Researcher: The target is a polymerase nucleotidyl transferase domain-containing protein: MIDLPQEQLETVRRILSGHVHGAEIRVFGSRVQGNAKPWSDLDLVIIGNKKLELGALGDLREAFEESDLPIRIDVLDWHSISSEFRKVIQARFELL

The starting antibody Fv, numbered sequentially along each chain, is: VH: EVQLVQSGAEVKKPGASVKVSCKASGYTFRLSYFHWVRQAPGQGLEWIGYIQLAEREITYARKFQGRVTMTADTSTSTVYMELSSLRSEDTAVYYCARVRRRSRGRLRYWGQGTLVTVSS VL: DVQVTQSPSSLSASVGDRVTITCRSSQSFSGYKIFNQMSWYLHKPGKAPQLLIYEVEFWRSGVPDRFSGSGSGTDFTLTISSLQPEDFATYYCQQSLDDFNTFGQGTKVEIK

The predicted pose of the binder on its target:
């Protein structure tokens, strides 16, 4: 399961639903590996049909930055990361 | 919205200490990260360090290790930066900056600055 | 500590010109995270610094679209596509690595 308080996870989902449509979103990193700290980032990857436009990804990042979330939300685009890193994510993730 | 209000200008003699305050509003104070940055006359920006209260996390730039102390008062939502053994080279405008998250950069919200002058 | 070198230290340009400022870091981020923590700030005399760009290429809300960031590894660029009179300022890059922050020495942009 994703190691994040439910209130924060609900905020993350709300922001994502306002910016990303028709894409799979995966959580990876410490919050799914059981070694997260209260201040650990939440690491996300967005898997859509194609690479998100820079403006769209920027709007999403800014929405997270302006939110009241106490942790950083790291947002990656699946189509912009290496195949080696995709394998790291595929080894351990949770769906949002 | 988010505001950071700093204490007023100070004039100090070499060898003294100065304690600059930064009162915060907006976000949850205890979870915020507060950074300090200075700019000496004719110089660029110089990062001093940060404090995060909830986990008592403090990091100082190596140049300031041993001379700087960062503290906070949660009852007044105020953070402090104290610099000791002042030299004329410490004359600068001192800024506090706040981020909600452990981003260690992306200093989004800034105080107005506090001029500290060190002179005989 | 990480060293960050900006160039040029100053430049003069006319309104409408394309301006490019570069930063080179002595280290790049390595590990499983793949994005850089390079930010850009605008600083005018008598004002607090203002965040323009973070994570190399992403705008802070309200920043004009003539500002763009790019780069990877150790080399990063801020571009102003069409310089405006209000862009007369000093620009700083900042790298964040291993809990430490380092500013470049600044680039003063002057209008001819």
């Amino acid at each position: 399961m994703i190691d994040l308080p439910q209130e924060q996870l609900e905020t993350v989902r709300r922001i994502l639903s306002g910016h990303v449509h028709g894409a799979e979103i995966r959580v990876f990193g410490s919050r799914v590996q059981g070694n997260a700290k209260p201040w650990s980032d939440l690491d996300l990857v967005i898997i859509g049909n194609k690479k998100l436009e820079l403006g769209a990804l920027g709007d999403l990042r800014e929405a997270f930055e302006e939110s009241d979330l106490p942790i950083r939300i790291d947002v990656l685009d699946w189509h912009s990361i290496s195949s080696e890193f995709r394998k790291v994510i595929q080894a351990r993730f949770e769906l949002l | 919205e988010v505001q950071l209000v700093q204490s007023g200008a100070e004039v100090k003699k070499p060898g003294a200490s100065v304690k600059v305050s930064c009162k915060a509003s907006g976000y949850t104070f205890r979870l915020s990260y507060f950074h300090w940055v200075r700019q000496a006359p004719g110089q660029g920006l110089e990062w001093i360090g940060y404090i995060q209260l909830a986990e008592r996390e403090i990091t100082y730039a190596r140049k300031f290790q041993g001379r700087v102390t960062m503290t906070a008062d949660t009852s007044t939502s105020t953070v402090y930066m104290e610099l000791s053994s002042l030299r004329s080279e410490d004359t600068a405008v001192y800024y506090c900056a706040r981020v909600r998250r452990r981003s260690r950069g992306r200093l989004r919200y800034w105080g107005q600055g506090t001029l500290v002058t060190v002179s005989s | 500590d990480v060293q960050v070198t900006q160039s040029p230290s100053s430049l003069s340009a006319s309104v409408g010109d394309r301006v490019t400022i570069t930063c080179r870091s002595s280290q790049s981020f390595s590990g499983y995270k793949i994005f850089n923590q390079m930010s850009w700030y605008l600083h005018k005399p008598g004002k607090a610094p203002q965040l323009l760009i973070y994570e190399v290429e992403f705008w802070r809300s309200g920043v004009p679209d003539r500002f763009s960031g790019s780069g990877s590894g150790t080399d990063f660029t801020l571009t102003i596509s069409s310089l405006q009179p209000e862009d007369f300022a000093t620009y700083y890059c900042q790298q964040s690595l291993d809990d430490f922050n380092t500013f470049g020495q600044g680039t003063k942009v002057e209008i001819k």

Modeller: Every structure and outcome here is a prediction, and none comes from measurement.

Researcher: What does heavy-chain R102K with light-chain Y54K do?

Modeller: Predicted affinity decreases. In the starting design, heavy-chain R102 in CDR-H3 rests against target W39, while light-chain Y54, a framework residue, hydrogen-bonds to target E62 and touches E65. The candidate has no reliable pose, and neither change can be blamed separately.

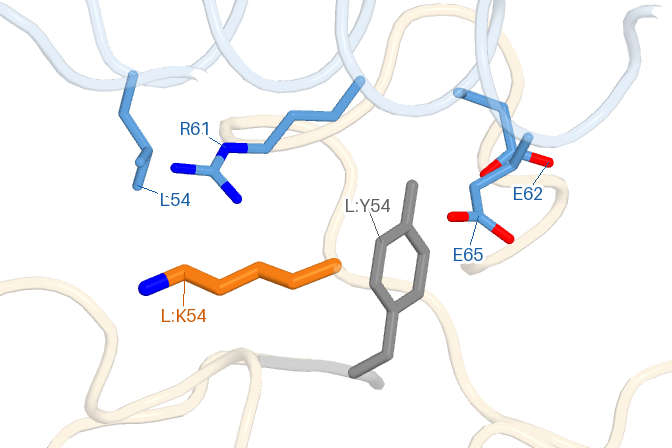
Light-chain Y54K is overlaid on the earlier pose, with the old side chain gray, the new one orange, and target L54, R61, E62 and E65 blue. Here and below, any dashes link polar atoms that lie close in one sampled model; the description keeps to bonds found in a majority of the models.

Researcher: And light-chain Y54Q alone?

Modeller: The modelled interaction gets weaker. Glutamine can hydrogen-bond, but may lack the reach and flat surface that tyrosine offers target E62 and E65. Its own contacts are too uncertain to describe.

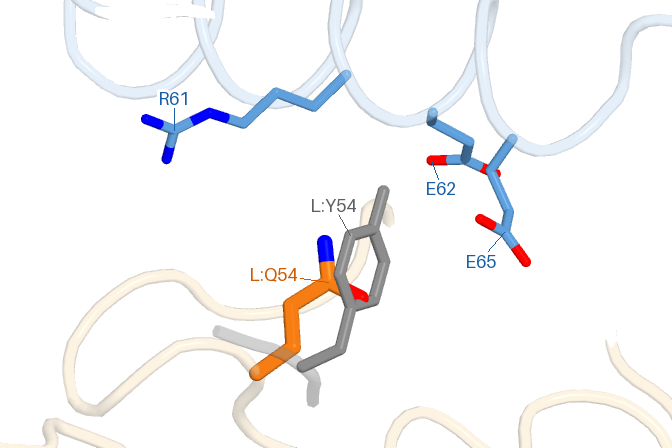
Light-chain Y54Q is shown with target R61, E62 and E65.

Researcher: What about heavy-chain S103Y with light-chain I34Q?

Modeller: Predicted affinity increases, and both enter the working design. The CDR-H3 serine has no lasting contact, whereas tyrosine lies against target E65 and R72 and hydrogen-bonds to the I73 backbone. Neighbouring heavy-chain R102 gains a salt bridge to target D41 and a backbone hydrogen bond to R72, though heavy-chain R101 loses some contacts. Light-chain position 34 makes no steady contact either way, so the tyrosine is the likelier contributor, but this pairing cannot establish that.

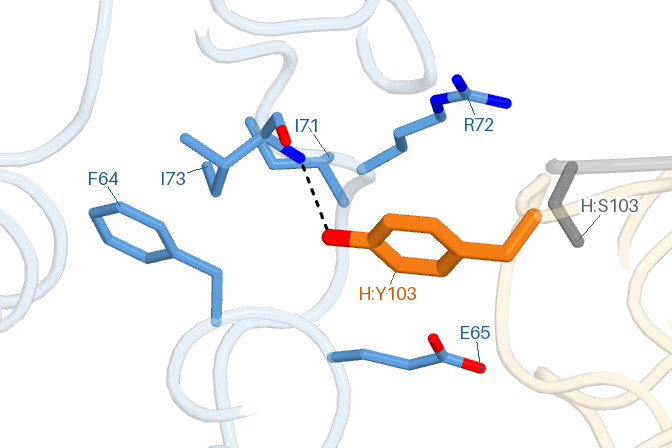
Heavy-chain S103Y appears with target F64, E65, I71, R72 and I73.

Researcher: How does heavy-chain Y27R/R102N fare?

Modeller: It weakens the modelled interaction. Position 27 in CDR-H1 trades a hydrogen bond to target E66 for a salt bridge with D68. Asparagine at 102 keeps the backbone bond to target R72 but, being neutral, loses the D41 salt bridge. Either change could be responsible.

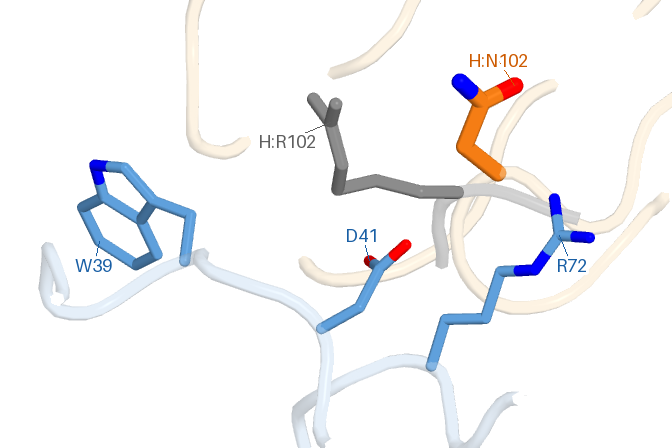
Heavy-chain R102N is drawn with target W39, D41 and R72.

Researcher: What happens with heavy-chain R101Q?

Modeller: Predicted affinity decreases sharply. This CDR-H3 arginine hydrogen-bonds to the backbone of target S67 and L69 and lies along P70 and I71. The shorter, uncharged glutamine may be unable to span that loop, though the candidate cannot be placed with confidence.

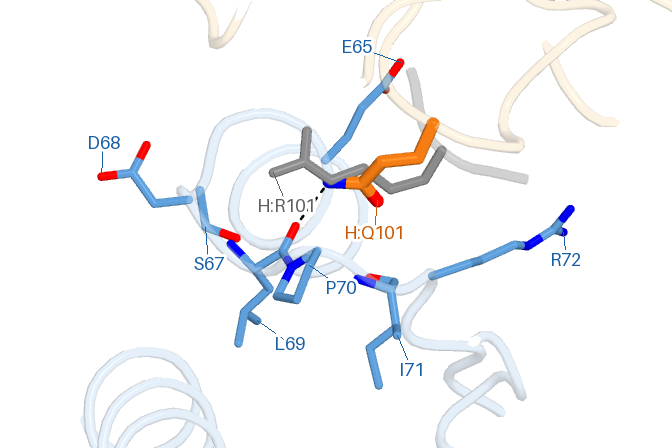
Heavy-chain R101Q is shown with target E65 and S67 through R72.

Researcher: And heavy-chain Y103L with light-chain Y32F?

Modeller: The modelled interaction gets weaker. Leucine still touches target R72 but gives up E65 and the I73 hydrogen bond. In CDR-L1, phenylalanine keeps the tyrosine's contact with target F85 but not with F28. Their separate costs are unclear from this candidate.

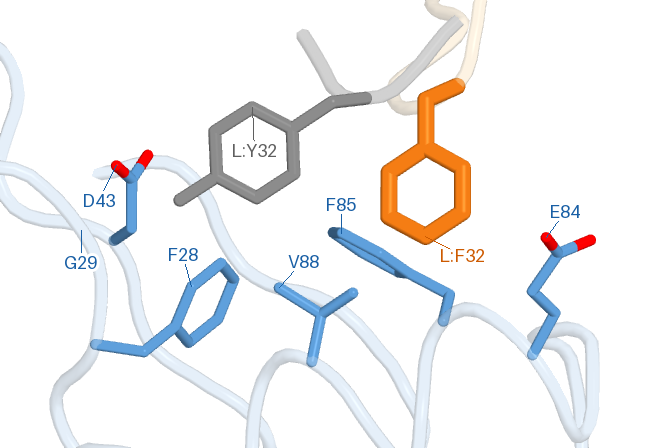
Light-chain Y32F appears with target F28, G29, D43, E84, F85 and V88.

Researcher: What does heavy-chain Y103L do by itself?

Modeller: It decreases predicted affinity. Again only the target R72 contact survives at this position, and heavy-chain R102 loses its hold on target D41 and R72. That suggests the tyrosine both supplies a hydrogen bond and helps position its neighbour.

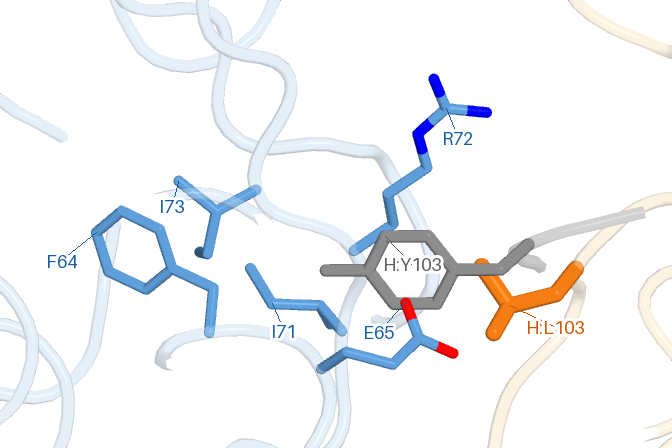
Heavy-chain Y103L is drawn with target F64, E65, I71, R72 and I73.

Researcher: How about heavy-chain R100K?

Modeller: The modelled interaction gets stronger, so the working design takes this CDR-H3 lysine. Arginine forms a salt bridge with target E66 and hydrogen-bonds to the backbone of E65, E66 and S67, while lysine keeps only the salt bridge. Positive charge suits this acidic patch, but the contacts do not explain the gain.

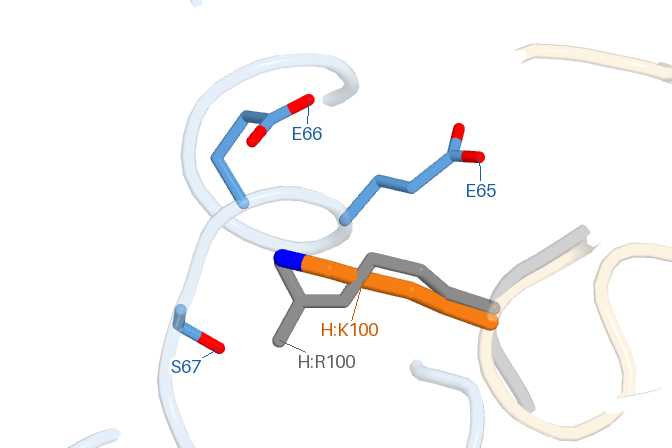
Heavy-chain R100K is shown with target E65, E66 and S67.

Researcher: What comes of light-chain F58Y?

Modeller: A large decrease in predicted affinity. This CDR-L2 phenylalanine sits against target L54, L57, G58 and R61, along a helix. Tyrosine loses the G58 contact, and light-chain Y54 loses its hydrogen bond to target E62. The added hydroxyl probably fits poorly on this close, largely nonpolar surface.

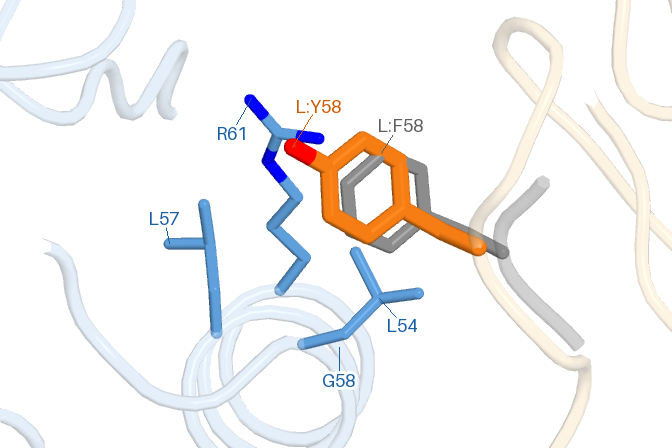
Light-chain F58Y appears with target L54, L57, G58 and R61.

Researcher: And light-chain Y54R?

Modeller: The modelled interaction gets much weaker. The working design's tyrosine both touches and hydrogen-bonds to target E62, while the arginine candidate has no dependable pose. Despite the acidic surroundings, the site seems to prefer tyrosine's ring and hydroxyl to a flexible side chain, charged or neutral.

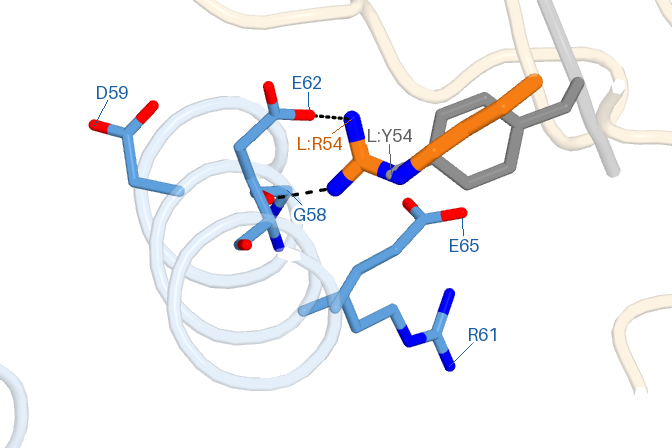
Light-chain Y54R is drawn with target G58, D59, R61, E62 and E65.

Researcher: What does heavy-chain R102Y do?

Modeller: Predicted affinity decreases greatly. Arginine lies against target W39 and R72 and pairs with D41. Tyrosine's placement is uncertain, but it cannot supply that salt bridge, which is a plausible cause.

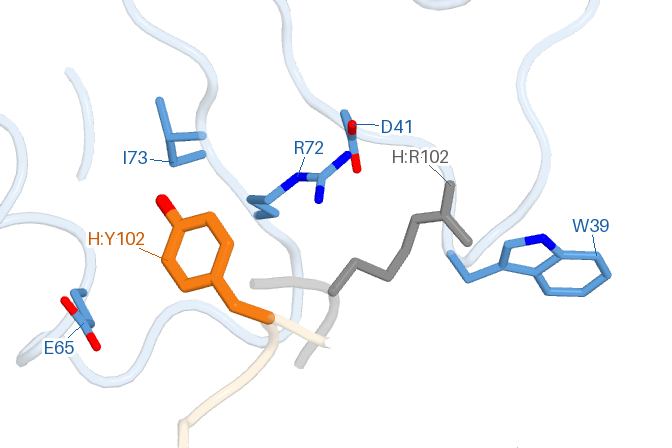
Heavy-chain R102Y is shown with target W39, D41, E65, R72 and I73.

Researcher: And heavy-chain R102F?

Modeller: Here too the modelled interaction gets far weaker, and no trustworthy pose emerges. A ring might seem suited to target W39, but apparently cannot make up for losing the charge that faces D41.

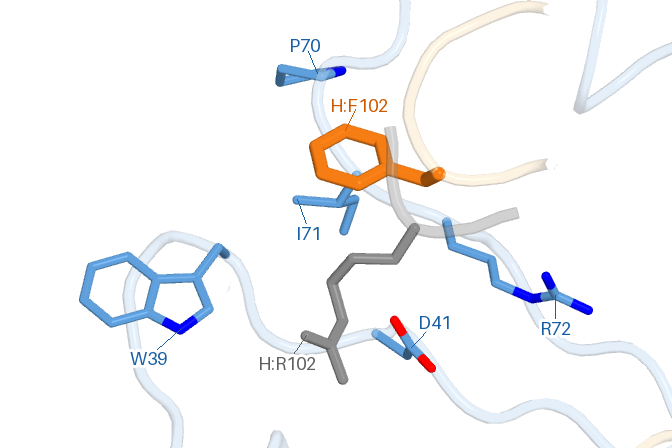
Heavy-chain R102F appears with target W39, D41, P70, I71 and R72.

Researcher: How does heavy-chain R30T fare?

Modeller: Predicted affinity increases, and the change joins the working design. Neither residue at this CDR-H1 position steadily touches the target. However, heavy-chain Y27 gains contact with target D68 and a hydrogen bond to the L69 backbone, and heavy-chain K100 gains one to the target E66 backbone. The benefit may be indirect, through how the loop settles.

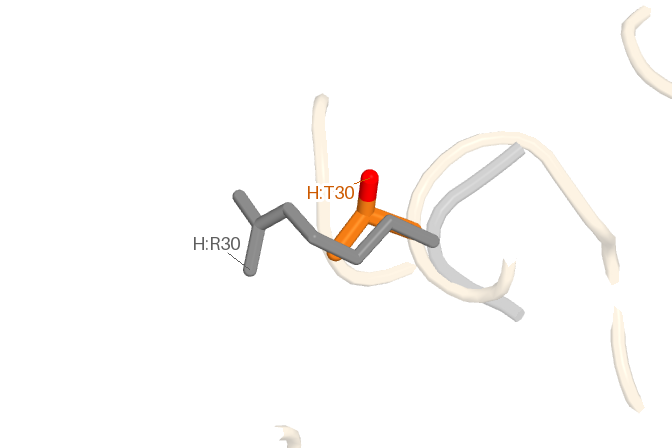
Heavy-chain R30T is shown with no target residue near enough to draw.

Researcher: What about heavy-chain Y33N/R102Y?

Modeller: The modelled interaction gets weaker. Position 33 in CDR-H1 has no stable contact before or after. Tyrosine at 102 touches target W39 and I71 but lacks arginine's bonds to D41 and R72. The decrease is milder than for R102Y alone, but the working design has also changed, so Y33N cannot be credited.

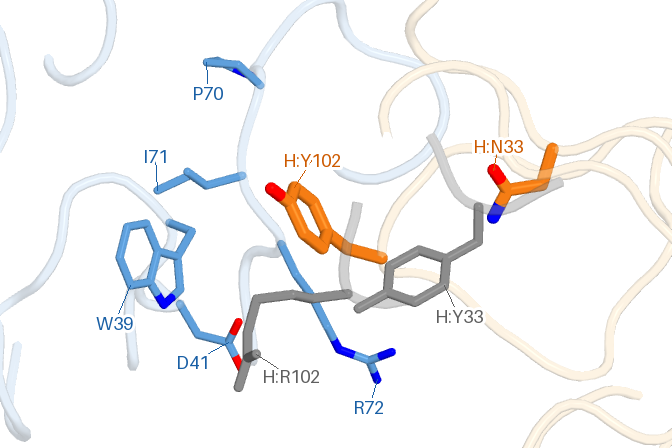
Heavy-chain Y33N/R102Y is drawn with target W39, D41, P70, I71 and R72.

Researcher: And heavy-chain R106H with light-chain F58Y?

Modeller: Predicted affinity decreases steeply. Heavy-chain R106 in CDR-H3 forms a salt bridge with target E65, though it sits near the like-charged R72. A mostly neutral histidine could remove both attraction and repulsion, but the new contacts are unresolved. Since F58Y is already very costly alone on the target helix, histidine's share is unknown.

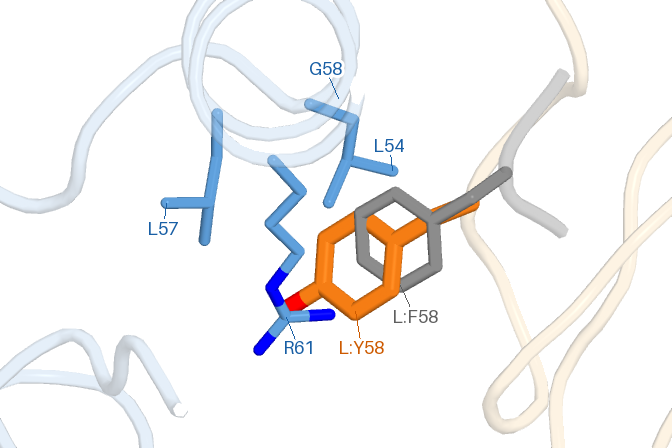
Light-chain F58Y is shown with target L54, L57, G58 and R61.

Researcher: Which design is best overall?

Modeller: The one carrying heavy-chain R30T/R100K/S103Y and light-chain I34Q. Its modelled interaction is far stronger than the starting design's, with moderate confidence in the interface. Its sequence is: VH: EVQLVQSGAEVKKPGASVKVSCKASGYTFTLSYFHWVRQAPGQGLEWIGYIQLAEREITYARKFQGRVTMTADTSTSTVYMELSSLRSEDTAVYYCARVKRRYRGRLRYWGQGTLVTVSS VL: DVQVTQSPSSLSASVGDRVTITCRSSQSFSGYKQFNQMSWYLHKPGKAPQLLIYEVEFWRSGVPDRFSGSGSGTDFTLTISSLQPEDFATYYCQQSLDDFNTFGQGTKVEIK

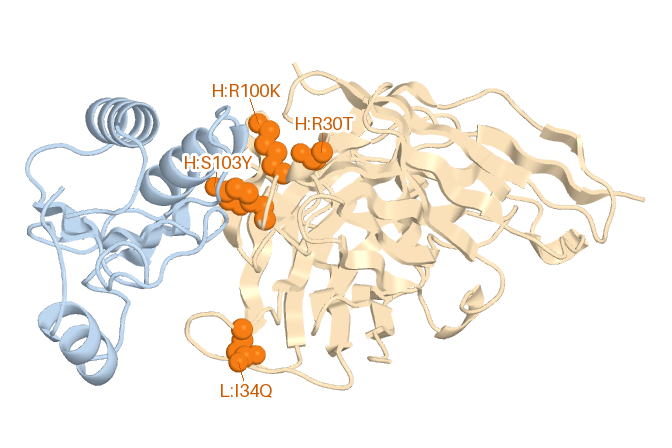
The whole final complex shows the target in pale blue, the binder in pale orange, and side chains that differ from the start as orange spheres.

Researcher: What does this target want from a binder?

Modeller: The predictions favor a positively charged CDR-H3 facing the target's acidic residues. On the heavy chain, that means lysine at 100 near target E66, arginine at 101, and arginine at 102 pairing with target D41. Heavy-chain R106 and R108 add salt bridges to the target's helical glutamates, though neither is changed in isolation.

They also favor particular aromatics: tyrosine at heavy-chain 103 reaching the target I73 backbone, tyrosine at light-chain 54 against target E62, and phenylalanine at light-chain 58 over target G58. Just outside the contact surface, threonine is preferred to arginine at heavy-chain 30.

The changes to avoid are glutamine at heavy-chain 101, aromatics at 102 and leucine at 103, along with glutamine or arginine at light-chain 54 and an added hydroxyl at light-chain 58.